# An antibody Fv against an archaeal GyrI-like domain

The starting design is an antibody Fv seated against a largely helical face of an archaeal GyrI-like domain-containing protein.

Target: MGSAVESVTCCEEMHKAFDAKANGDVQVGELPAITRVTGRVAWYVYQGPYQDISSEGWDVFWRKFATANLKMEGAPGDVYVCGPGCHKEDRQEKMLTILWAPVV

Starting design: VH: EVQLVESGGGLVQPGGSLRLSCAASGFDFNSDAIHWVRQAPGKGLEWVAAISVSRGKTYYADSVKGRFTISADTSKNTAYLQMNSLRAEDTAVYYCSRPFHMGRDAVWGQGTLVTVSS VL: DIQMTQSPSSLSASVGDRVTITCRASQDDTVLVAWYQQKPGKAPKLLIYSQQLLQSGVPSRFSGSRSGTDFTLTISSLQPEDFATYYCQQKDGYLLTFGQGTKVEIK

Every structure and binding verdict here comes from computation, not measurement. Numbering runs sequentially along each chain; HC and LC mark the binder's heavy and light chains.

LC Leu32, Ser50 and Leu53 gather around target Trp62, while HC Met102 rests on target Trp58. Salt bridges join HC Arg55, LC Lys91 and LC Asp92 to target Glu56, Asp59 and Arg63, respectively.

## 1. LC L53E, D92N, G93H and Y94H

Given these four swaps, predicted binding drops. In the incumbent, LC Leu53 covers target Trp62, Met72 and Pro76, LC Asp92 pairs with target Arg63, and LC Tyr94 hydrogen-bonds to target Ser55. Glutamate may suit the nonpolar patch poorly, but the mutant cannot be placed reliably.

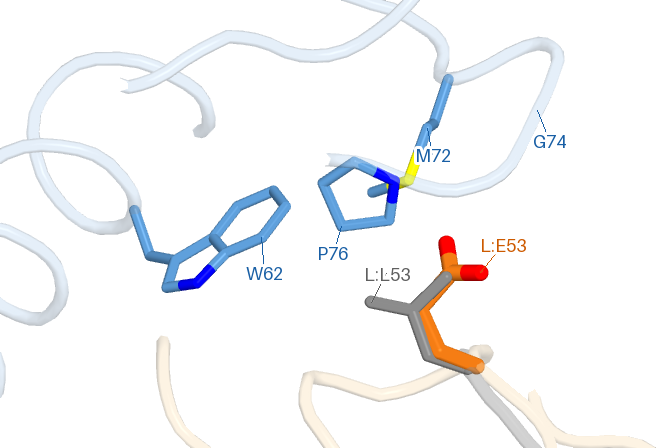
LC L53E overlaid on the earlier pose, with the old side chain gray, the new one orange, and target Trp62, Met72 and Pro76 blue. The close-ups each come from a single predicted structure, whose polar contacts are dashed; the discussion ignores those that don't recur across predictions.

## 2. HC R55Y and LC S50A

This pair is a predicted regression from the incumbent. Tyrosine lacks the charge that tied HC Arg55 to target Glu56, and alanine removes a hydroxyl beside target Trp62. Without a dependable pose, either loss could be responsible.

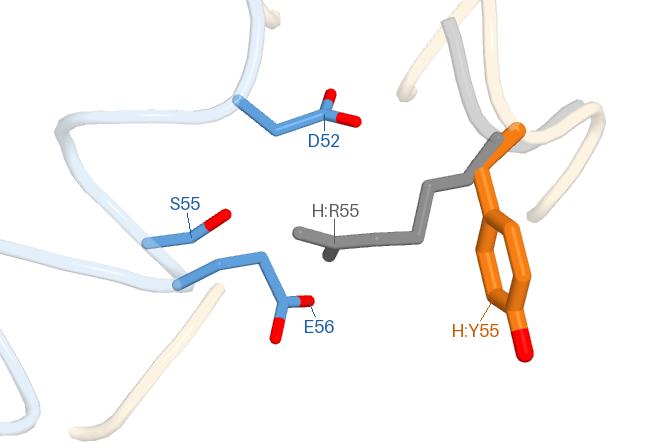
HC R55Y overlaid on the earlier pose, near target Asp52, Ser55 and Glu56.

## 3. HC N30I and D32E, LC S50R and Y94T

These swaps are expected to weaken the complex. Both HC positions previously only grazed target Gln51. Arginine may crowd target Trp62, and threonine may fall short of target Ser55, though the mutant's placement is uncertain.

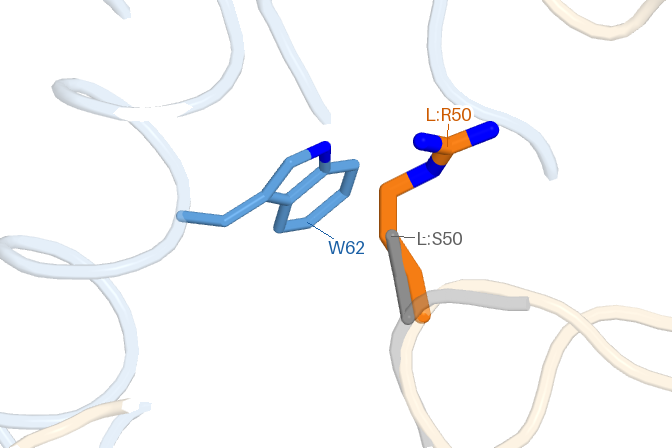
LC S50R overlaid on the earlier pose, beside target Trp62.

## 4. HC D32F and M102G, LC L53N

Relative to the incumbent, this mutant is predicted to bind better, and all three swaps are kept. HC Phe32 only brushes target Gln51, HC Gly102 gives up methionine's packing on target Trp58, and LC Asn53 retains packing only on target Met72.

Elsewhere, HC Arg104 and LC Tyr94 gain hydrogen bonds to target Tyr80 and Asp52, respectively, and LC Tyr49 settles on target Trp62. Other contacts lapse, including the LC Asp92 salt bridge. The benefit may come from a reseating of the loops.

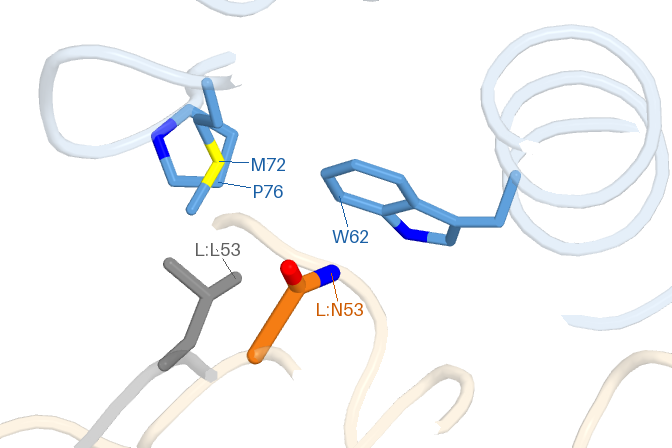
LC L53N with target Trp62, Met72 and Pro76.

## 5. HC G103Y

With HC G103Y, the modelled interaction strengthens, and the swap carries forward. Glycine scarcely reached target Trp58 and Asp78. Tyrosine lies against target Trp58, Pro76, Gly77 and Asp78, hydrogen-bonding to the last, while the HC Gly102 backbone bonds to target Trp62.

Two contacts with target Asp52 are lost, but a ring with a polar tip apparently more than compensates by filling space between helix and strand.

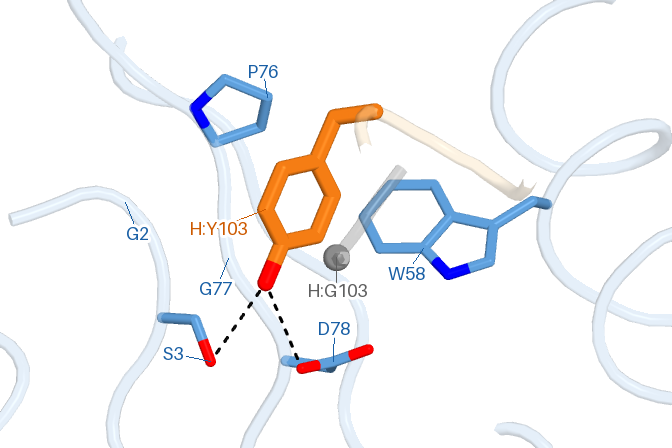
HC G103Y with target Trp58, Pro76, Gly77 and Asp78, the old binder overlaid on the new pose.

## 6. HC Y103R and LC L32Y

After these swaps, computed affinity is far lower, and no trustworthy pose emerges. Arginine replaces the ring lying on target Trp58 and Pro76, while tyrosine adds bulk where leucine fitted against target Asp59, Trp62 and Arg63. Lost packing and crowding are both plausible causes.

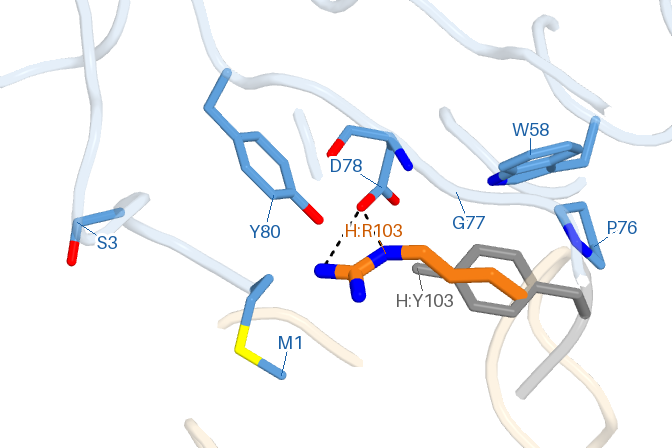
HC Y103R with target Trp58, Pro76, Asp78 and Tyr80.

## 7. HC S52R and LC V31P

Predicted binding rises with this pair, which joins the incumbent. HC Ser52 had no lasting contact, whereas the longer, positive arginine forms a salt bridge with target Asp52. LC position 31 has no steady partner before or after. The bridge is the likelier explanation, although proline could help by stiffening its loop.

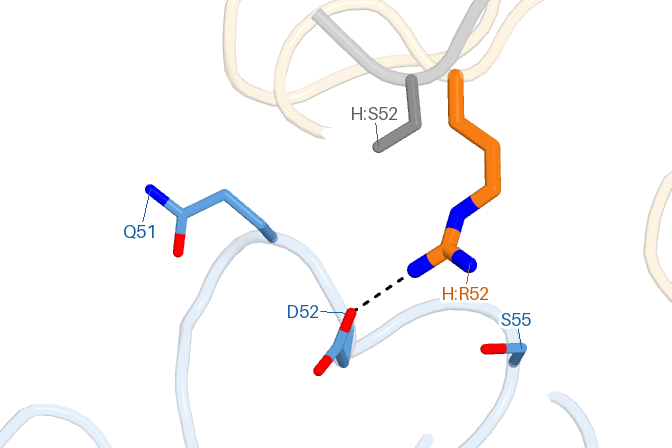
HC S52R with target Gln51, Asp52 and Ser55.

## 8. LC T30E

LC T30E brings essentially no predicted change, so the incumbent stands. Threonine skimmed target Arg63; glutamate packs against it and adds a backbone hydrogen bond. However, the LC Asp92 bridge to that arginine, present again in the incumbent, disappears. One contact seems to offset the other.

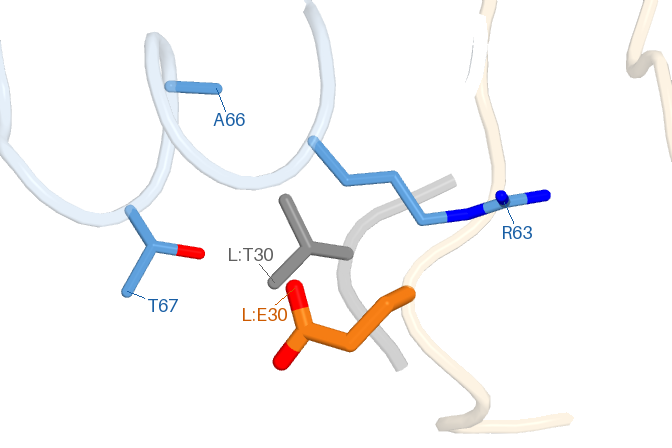
LC T30E with target Arg63, Ala66 and Thr67.

## 9. HC R104Q and LC K91S

These swaps are expected to weaken the complex greatly. HC Arg104 paired with target Asp78 and hydrogen-bonded to target Tyr80; glutamine holds neither. LC Lys91 engaged target Asp59 and Ser54; serine offers only a backbone bond to target Arg63. Removing two positive partners of target aspartates probably explains the cost.

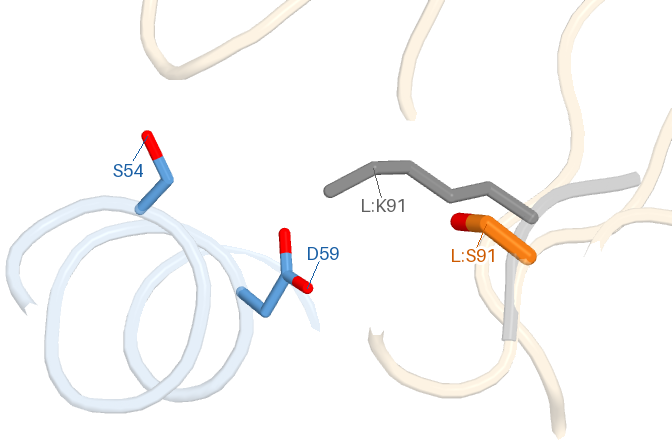
LC K91S with target Ser54 and Asp59.

## 10. HC S31N and H101Y

This mutant is predicted to bind better than the incumbent and replaces it. HC Asn31 lightly touches target Tyr50 and Gln51, where serine had no stable contact. HC Tyr101 trades histidine's hydrogen bond and packing at target Ser54 for glancing contact with target Ser54 and Trp58. LC Asn53 gains packing on target Trp62, but other contacts vanish, so the balance does not clearly explain the gain.

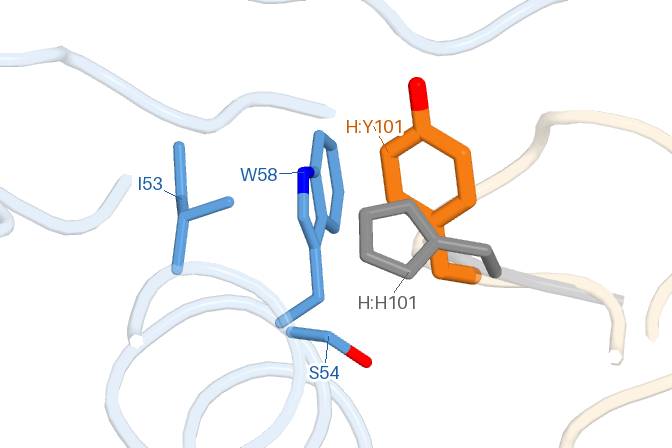
HC H101Y with target Ile53, Ser54 and Trp58.

## 11. HC N31S and LC K91N

In this mutant, the modelled interaction is much weaker. HC position 31 keeps its faint contacts. LC Asn91 hydrogen-bonds to target Asp59 and makes a backbone bond to target Arg63, but lysine's salt bridge and packing are gone. Neutral hydrogen bonds appear a poor substitute for charge here, though the HC reversion may contribute.

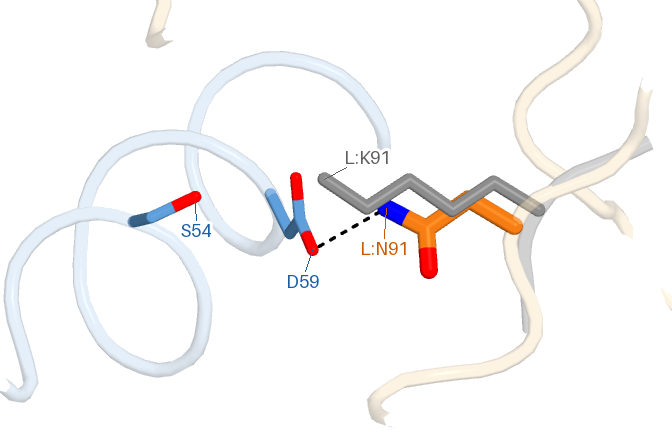
LC K91N with target Ser54 and Asp59.

## 12. HC N31S and R52K

After this pair, predicted affinity is lower. Lysine preserves the bridge to target Asp52 and adds a bond to the target Gln51 backbone. Serine, however, loses the light contact with target Tyr50 and Gln51, and LC Tyr94 loses its bond to target Ser55. The cost could lie with either swap.

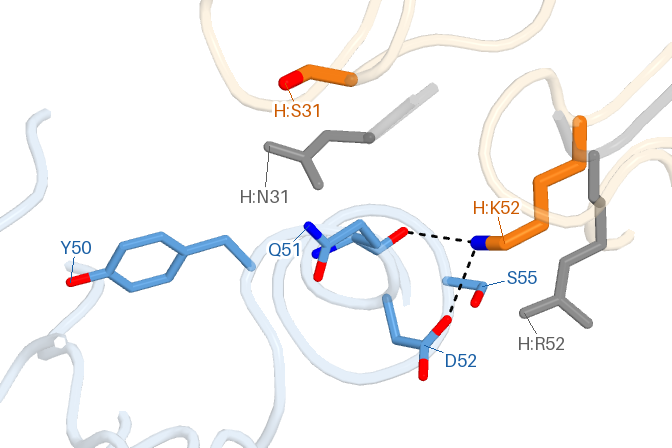
HC R52K and N31S with target Tyr50, Gln51, Asp52 and Ser55.

## 13. LC L32F and Y49S

Computed binding drops sharply with these swaps, and the pose is unresolved. LC Leu32 and the framework residue LC Tyr49 both pressed against target Trp62. Phenylalanine may overfill leucine's space, while serine is probably too small to replace tyrosine's ring.

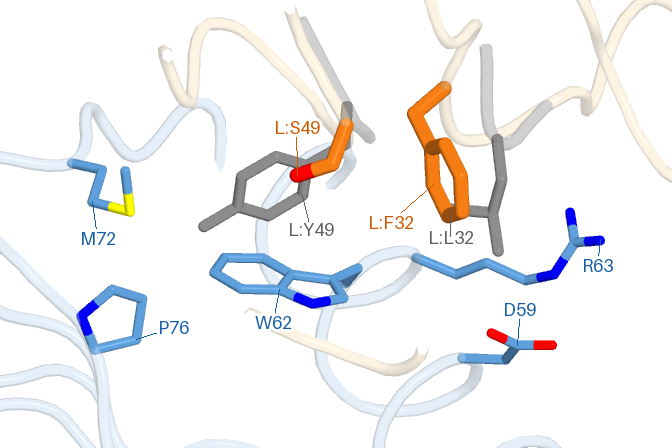
LC L32F and Y49S overlaid on the earlier pose, near target Asp59, Trp62 and Arg63.

## 14. HC F100W, LC T30E, D92E and Y94H

This set is a predicted improvement on the incumbent and is retained. HC Trp100 just reaches target Trp62. The LC positions all loosen: Glu30 loses threonine's backbone bond to target Arg63, Glu92 has no steady partner, and His94 loses tyrosine's hold on target Ser55.

Meanwhile, HC Tyr101 gains packing on target Ser54 and Trp58, and HC Tyr103 on target Asp78. Closer seating of the third HC loop may outweigh the losses, but no single swap can be credited.

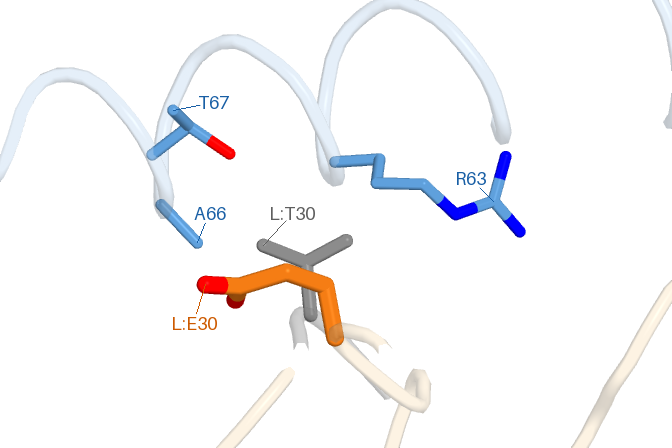
LC T30E beside target Arg63, Ala66 and Thr67.

## 15. LC Q52N, K91S and G93D

These swaps are expected to weaken the complex severely, and the mutant finds no convincing placement. LC Gln52 only grazed target Leu70 and Lys71. The likelier trouble is at target Asp59, which loses its lysine partner and may be repelled by the new LC Asp93.

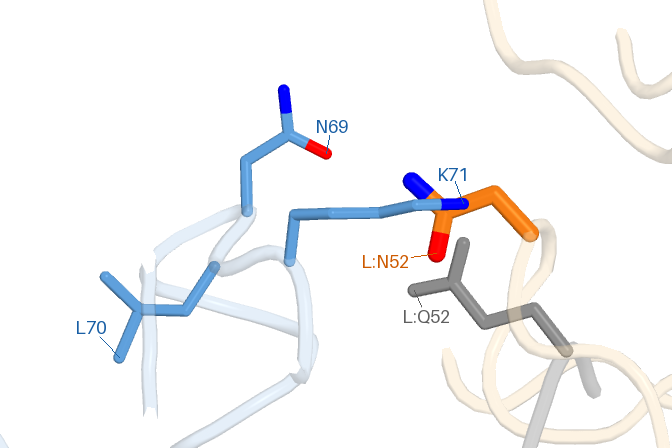
LC Q52N with target Asn69, Leu70 and Lys71.

## The resulting design and the target's preferences

Mutant 14 is the best overall, predicted to bind far better than the start, with a confidently modelled interface. It carries HC S31N, D32F, S52R, F100W, H101Y, M102G and G103Y, and LC T30E, V31P, L53N, D92E and Y94H.

Final design: VH: EVQLVESGGGLVQPGGSLRLSCAASGFDFNNFAIHWVRQAPGKGLEWVAAIRVSRGKTYYADSVKGRFTISADTSKNTAYLQMNSLRAEDTAVYYCSRPWYGYRDAVWGQGTLVTVSS VL: DIQMTQSPSSLSASVGDRVTITCRASQDDEPLVAWYQQKPGKAPKLLIYSQQNLQSGVPSRFSGSRSGTDFTLTISSLQPEDFATYYCQQKEGHLLTFGQGTKVEIK

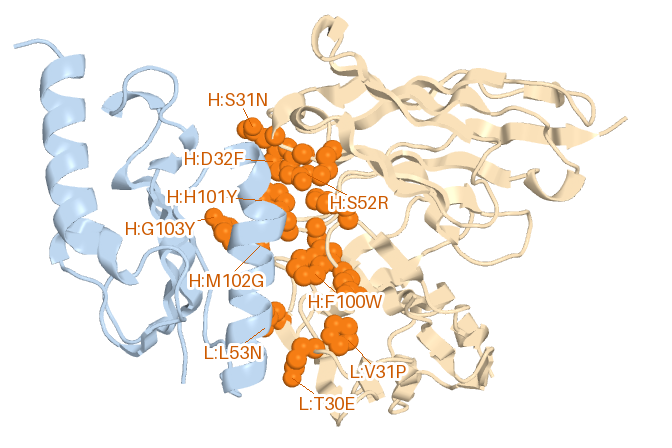
The final complex, with the target pale blue, the binder pale orange and side chains changed from the start as orange spheres.

The predictions favor positive side chains opposite three target aspartates: HC Arg52 and Arg55 for Asp52, LC Lys91 for Asp59, and HC Arg104 for Asp78. Every mutant lacking LC Lys91 fares far worse, though each carries other swaps.

They also favor covering two target tryptophans. Trp58 takes the rings of HC Tyr101 and Tyr103, the latter being the only gain traced to a single swap. Trp62 takes packing from LC Leu32, Tyr49, Ser50 and Asn53, plus a backbone bond from HC Gly102. Nearer the edge, polar HC Asn31 rests on target Tyr50 and Gln51.

On the evidence of combined swaps, the predictions argue against neutralizing those positive residues, replacing HC Tyr103 or LC Tyr49, or enlarging LC positions 32 and 50. A salt bridge to target Arg63 appears dispensable.